The binder here covers a patch of helix on a Fic family toxin from a Veillonellaceae toxin-antitoxin system, along with a neighbouring strand and loop and the toxin's C-terminal tail. It is a nanobody, numbered sequentially along its chain.

Toxin: MGNDLYPSLYDKAAQLCYGIANNHPFIDGNKRTALHSMYVYLIINGYDITASQQDVENLIINVAAGNITNTELAYWLKVNTKEITRN

Starting nanobody: EVQLVESGGGLVQPGGSLRLSCAASGGTFSTFVIGWFRQAPGKEREFVAAIIVEDGFTAYADSVKGRFTISADNSKNTAYLQMNSLKPEDTAVYYCAKLGFGEDNDWGQGTLVTVSS

Every structure and effect on binding below is a model's prediction, and nothing has been measured. All mutations are in the nanobody, and each mutant is compared with the template, the best design so far.

## Mutant 1

Q: What happens with threonine in place of Val33 and glutamine in place of Gly102?

A: The predicted effect is strongly negative. In the template, CDR1's Val33 rests against the toxin's Tyr39, and CDR3's Gly102 makes backbone hydrogen bonds with its Ile49, Thr50 and Ala51. The mutant has no reliable pose, and either mutation could be responsible.

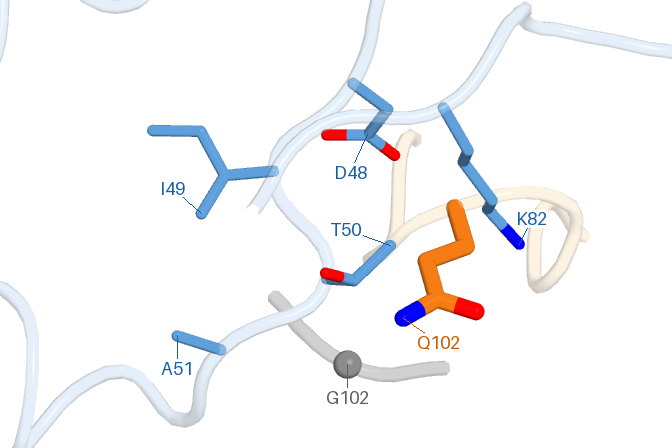
Glutamine in place of Gly102, overlaid on the template's pose near toxin residues Asp48 to Ala51, with old side chains gray, new ones orange and the toxin blue. These views use one predicted model apiece and draw its polar contacts as dashes; the description keeps to bonds found in a majority of the models.

## Mutant 2

Q: And threonine in place of Val33, with serine in place of Glu103?

A: The predicted effect is neutral. Threonine, shaped much like valine, still meets the toxin's Tyr39. CDR3's position 103 bonds to the toxin's Lys82 through its backbone, which serine preserves. The template stays.

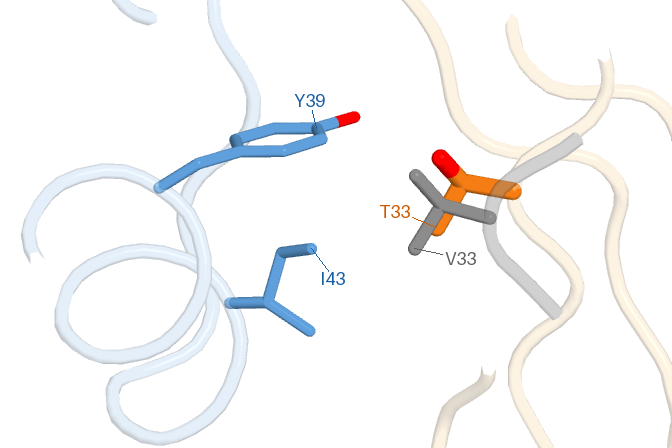
Threonine in place of Val33, beside the toxin's Tyr39 and Ile43.

## Mutant 3

Q: What about serine in place of Gly56 and glutamine in place of Gly102?

A: The predicted effect is sharply negative, and the pose is uncertain. Gly56, in CDR2, has no lasting toxin contact, so suspicion falls on disturbing the backbone bonds at 102.

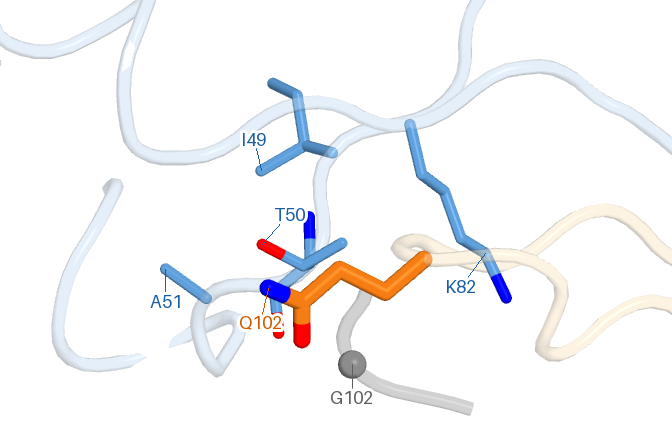
Glutamine in place of Gly102, overlaid on the template's pose near the toxin's Ile49 to Ala51.

## Mutant 4

Q: How do threonine in place of Val33, glutamine in place of Gly102 and serine in place of Glu103 combine?

A: Their predicted effect is strongly negative, with no dependable pose. Only glutamine separates this from the neutral mutant 2. Perhaps this loop needs glycine's flexibility to lie against the toxin.

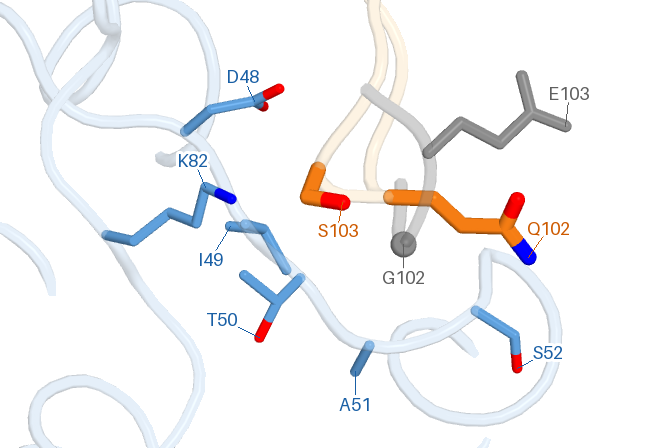
Glutamine in place of Gly102 and serine in place of Glu103, near the toxin's Asp48 to Ser52 and Lys82.

## Mutant 5

Q: What comes of leucine in place of Phe57, alanine in place of Leu99 and phenylalanine in place of Gly100?

A: A large negative predicted effect, and no settled pose. In the template, Phe57 covers the toxin's His36, Ser37 and Val40, Leu99 touches its Ile43, and Gly100's backbone bonds to its Tyr39 and Asp48. Shrinking two hydrophobic side chains and crowding the glycine site could each hurt.

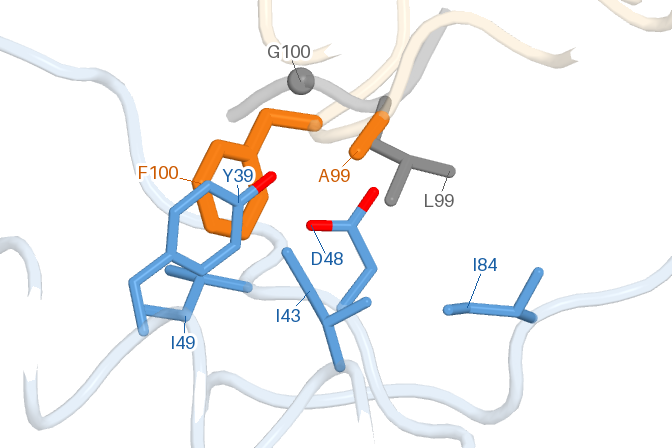
Phenylalanine in place of Gly100 and alanine in place of Leu99, overlaid on the template's pose near the toxin's Tyr39, Ile43 and Asp48.

## Mutant 6

Q: What about serine in place of Glu54, asparagine in place of Gly100 and aspartate in place of Gly102?

A: The predicted effect is heavily negative, leaving the pose unresolved. Serine cannot keep Glu54's salt bridge from CDR2 to the toxin's Arg32, and both backbone-bonding glycines acquire side chains, so the blame cannot be divided.

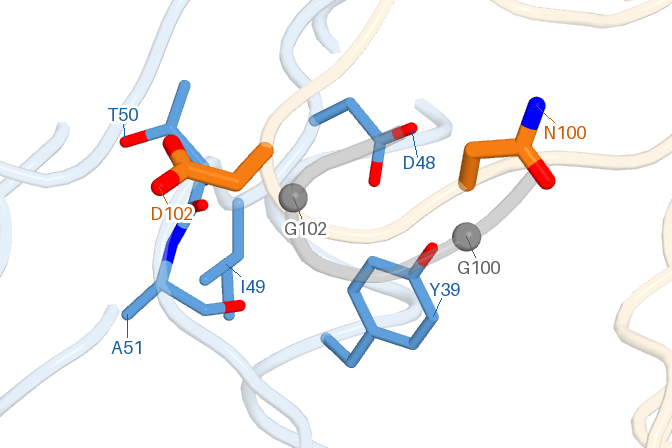
Aspartate in place of Gly102 and asparagine in place of Gly100, overlaid on the template's pose near the toxin's Tyr39 and Asp48 to Ala51.

## Mutant 7

Q: What do glutamine in place of Gly102 and serine in place of Glu103 do as a pair?

A: Their predicted effect is negative, with no trustworthy pose. Serine was tolerated in mutant 2, again implicating the disturbed backbone contact at 102.

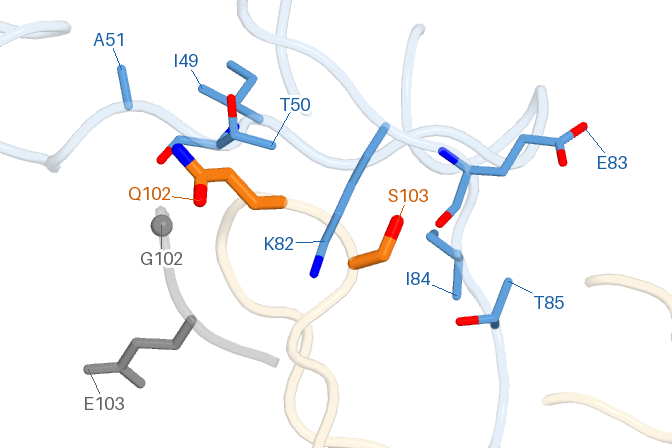
Glutamine in place of Gly102 and serine in place of Glu103, overlaid on the template's pose near the toxin's Thr50 and Lys82.

## Mutant 8

Q: And serine in place of Ala59, with tyrosine in place of Gly100?

A: Here the predicted effect is strongly negative, and no clear pose emerges. CDR2's Ala59 sits against the toxin's Val40 and Ile44, hydrophobic surroundings for a hydroxyl. Tyrosine may also be too bulky where Gly100 approaches the toxin.

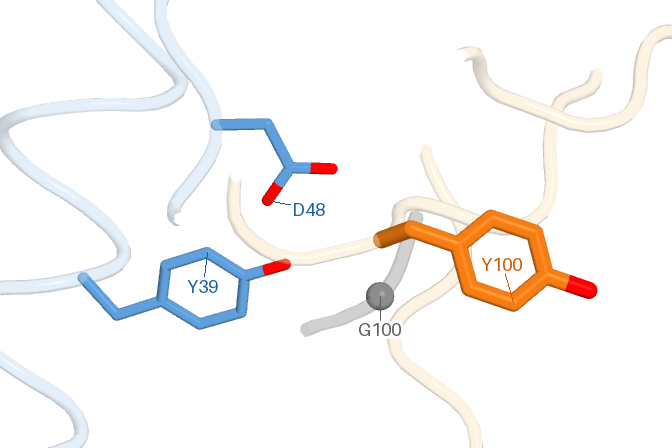
Tyrosine in place of Gly100, overlaid on the template's pose near the toxin's Tyr39 and Asp48.

## Mutant 9

Q: What happens with glutamine in place of Gly102 and proline in place of Asn105?

A: The predicted effect is positive, making this the template. Gln102 only grazes the toxin's Ile49 to Ala51, and CDR3's position 105 gives up a hydrogen bond to its Asp48, just brushing Ile84 and Thr85. Meanwhile, the nanobody's Glu103 trades its backbone bond for a salt bridge with the toxin's Lys82. Proline may reshape the loop to accommodate glutamine, though it is never tested alone.

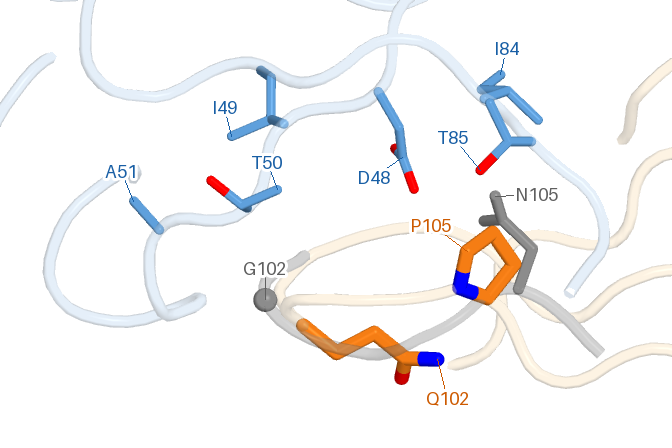
Glutamine in place of Gly102 and proline in place of Asn105, near the toxin's Asp48 to Ala51, Ile84 and Thr85.

## Mutant 10

Q: What about threonine in place of Val33 and tyrosine in place of Phe101?

A: The predicted effect is positive, and both carry forward. Thr33 still touches the toxin's Tyr39. Like phenylalanine, CDR3's Tyr101 lies against the toxin's Ser52, Gln53 and Val56 and pairs backbones with Ile49. These unchanged contacts don't explain the gain.

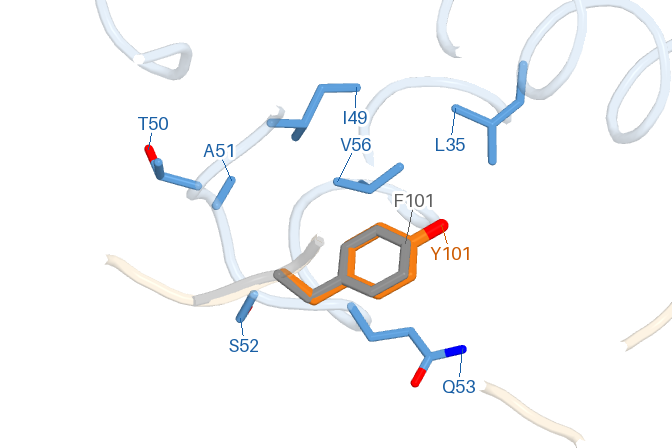
Tyrosine in place of Phe101, beside the toxin's Ile49, Ser52, Gln53 and Val56.

## Mutant 11

Q: How about serine in place of Glu103 and glutamate in place of Asp104?

A: The predicted effect is neutral, so the template stands. Position 103 loses its salt bridge to the toxin's Lys82, while 104 keeps its own and adds a hydrogen bond to the toxin's Asn87. Loss and gain may cancel.

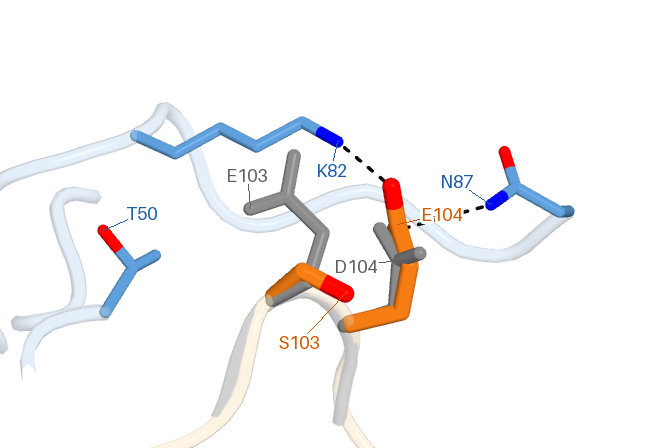
Glutamate in place of Asp104 and serine in place of Glu103, near the toxin's Lys82 and Asn87.

## Mutant 12

Q: What follows from tyrosine in place of Phe57 and glycine in place of Gln102?

A: A strongly negative predicted effect. Tyr57 hydrogen-bonds to the toxin's Ser37 but loses contact with its His36. Gly102 regains backbone bonds to the toxin's Ile49 and Ala51, while Tyr101's backbone bond and Glu103's salt bridge disappear. The new bonds apparently cannot repay those losses.

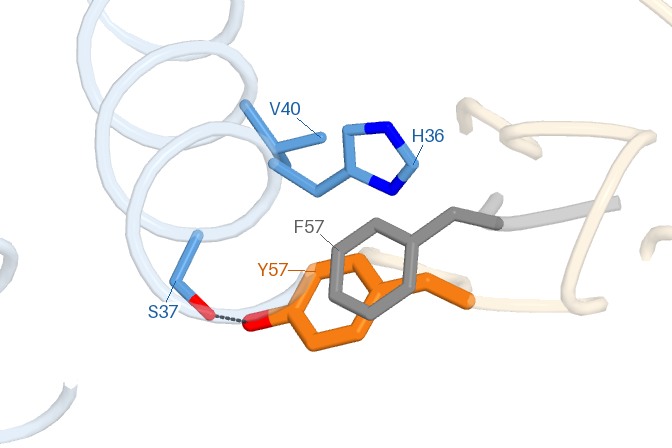
Tyrosine in place of Phe57, beside the toxin's His36, Ser37 and Val40.

## Mutant 13

Q: What about serine in place of Gly56, histidine in place of Tyr101 and glutamate in place of Asp104?

A: The predicted effect is positive, and all three join the template. Ser56 makes no steady contact, and Glu104 retains the bridge to the toxin's Lys82. His101 keeps tyrosine's contacts and adds hydrogen bonds to the toxin's backbone at Ala51 and Gln53. Its polar ring is a plausible, though unisolated, source of the gain.

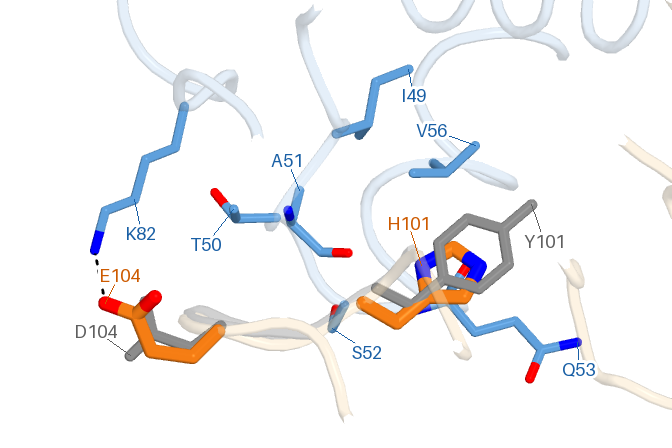
Histidine in place of Tyr101 and glutamate in place of Asp104, near the toxin's Ala51, Gln53 and Lys82.

## Mutant 14

Q: And asparagine in place of Thr33, with methionine in place of Ile52?

A: The predicted effect is negative. Asn33 still meets the toxin's Tyr39, and CDR2's Met52 now touches both that residue and His36. The nanobody's Glu54 gains a hydrogen bond to the toxin's Gln53, but Asp55 stops packing against the toxin's His36. The original branched side chains may fit more snugly.

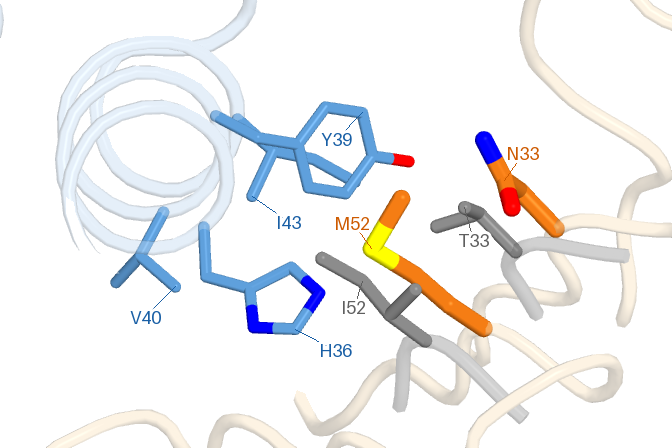
Methionine in place of Ile52 and asparagine in place of Thr33, near the toxin's His36 and Tyr39.

## Mutant 15

Q: What do phenylalanine in place of Leu99 and arginine in place of Glu103 do?

A: Their predicted effect is negative. Phe99 keeps leucine's contacts with the toxin's Ile43, Asp48 and Ile84, but Thr33 and Gly100 lose hold of its Tyr39, perhaps displaced by the ring. Arg103 swaps the salt bridge for a backbone bond and brings positive charge near the toxin's Lys82.

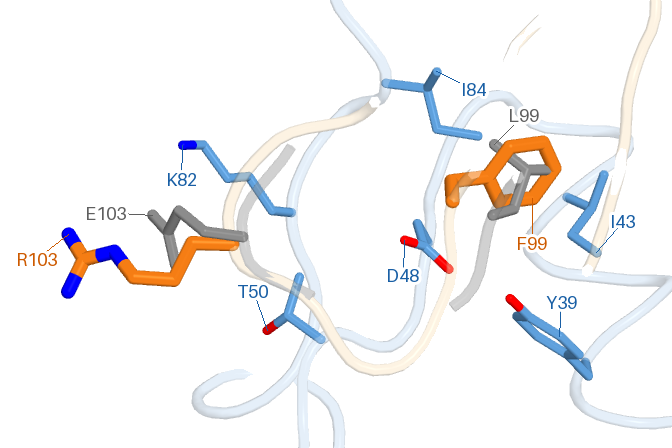
Phenylalanine in place of Leu99 and arginine in place of Glu103, near the toxin's Tyr39, Ile43 and Lys82.

## Mutant 16

Q: What about glutamine in place of Asp55, methionine in place of Gly100 and valine in place of His101?

A: The predicted effect is severely negative, with no convincing pose. Glutamine lacks the charge for Asp55's salt bridge to the toxin's Arg32, methionine may crowd position 100, and valine cannot supply histidine's side-chain hydrogen bonds.

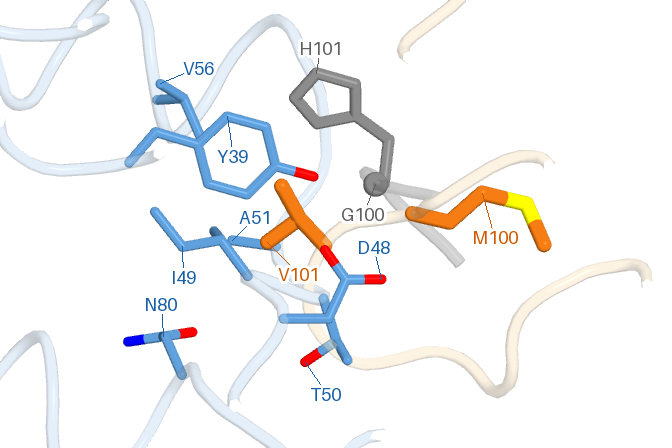
Valine in place of His101 and methionine in place of Gly100, overlaid on the template's pose near the toxin's Tyr39, Asp48 and Val56.

## Mutant 17

Q: How do leucine in place of Phe57, phenylalanine in place of His101 and arginine in place of Glu103 fare?

A: The predicted effect is negative. Leu57 no longer reaches the toxin's Ser37, and Phe101 loses the hydrogen bonds to its Ala51 and Gln53. Salt bridges from positions 103 and 55 to the toxin's Lys82 and Arg32 also vanish. Several losses probably add up.

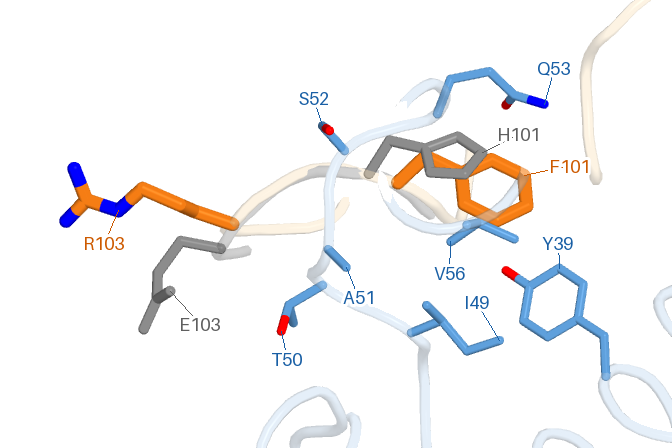
Phenylalanine in place of His101 and arginine in place of Glu103, near the toxin's Tyr39, Ala51 and Gln53.

## Mutant 18

Q: What happens with tyrosine in place of Ala50 and valine in place of Leu99?

A: The predicted effect is strongly negative, and the pose is doubtful. CDR2's Ala50 has no steady toxin contact, but a large ring there could disturb its neighbours. Valine may be too short to reach the toxin's Ile43 and Ile84.

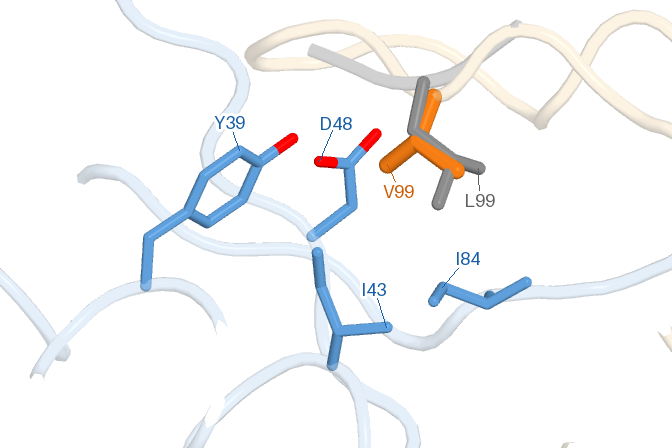
Valine in place of Leu99, overlaid on the template's pose near the toxin's Ile43, Asp48 and Ile84.

## What the predictions favor

The best design is mutant 13, predicted to be far better than the start, with a confidently modelled interface. It carries Thr33, Ser56, His101, Gln102, Glu104 and Pro105.

Final nanobody: EVQLVESGGGLVQPGGSLRLSCAASGGTFSTFTIGWFRQAPGKEREFVAAIIVEDSFTAYADSVKGRFTISADNSKNTAYLQMNSLKPEDTAVYYCAKLGHQEEPDWGQGTLVTVSS

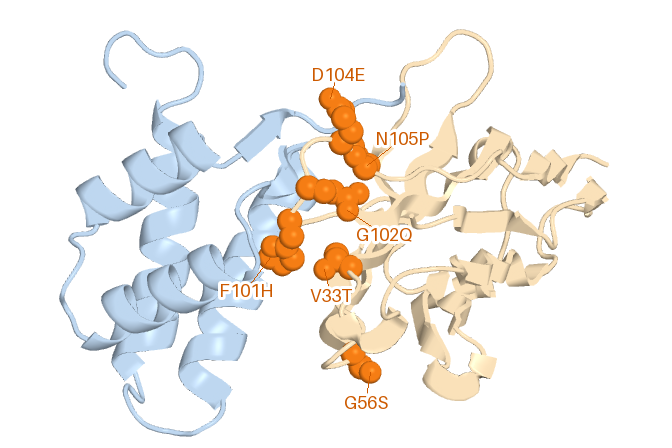
The final complex, with the toxin pale blue, the nanobody pale orange and side chains that differ from the start as orange spheres.

Over the toxin's helix from His36 to Ile44, the predictions favor mostly hydrophobic cover from the nanobody's Phe47, Ile52, Phe57, Ala59 and Leu99, with a small branched residue at 33. The unmutated framework Trp107 covers the toxin's tail. Acidic side chains suit the basic edges, with 54 and 55 facing the toxin's Arg32, and 103 and 104 its Lys82.

In CDR3, the predictions favor glycine at 100 and a ring at 101, preferably hydrogen-bonding histidine. Glutamine at 102 is favored only alongside proline at 105. Though these mutations always came with others, the predictions argue against adding any side chain at 100, resizing Leu99, replacing Phe57 or putting positive charge at 103.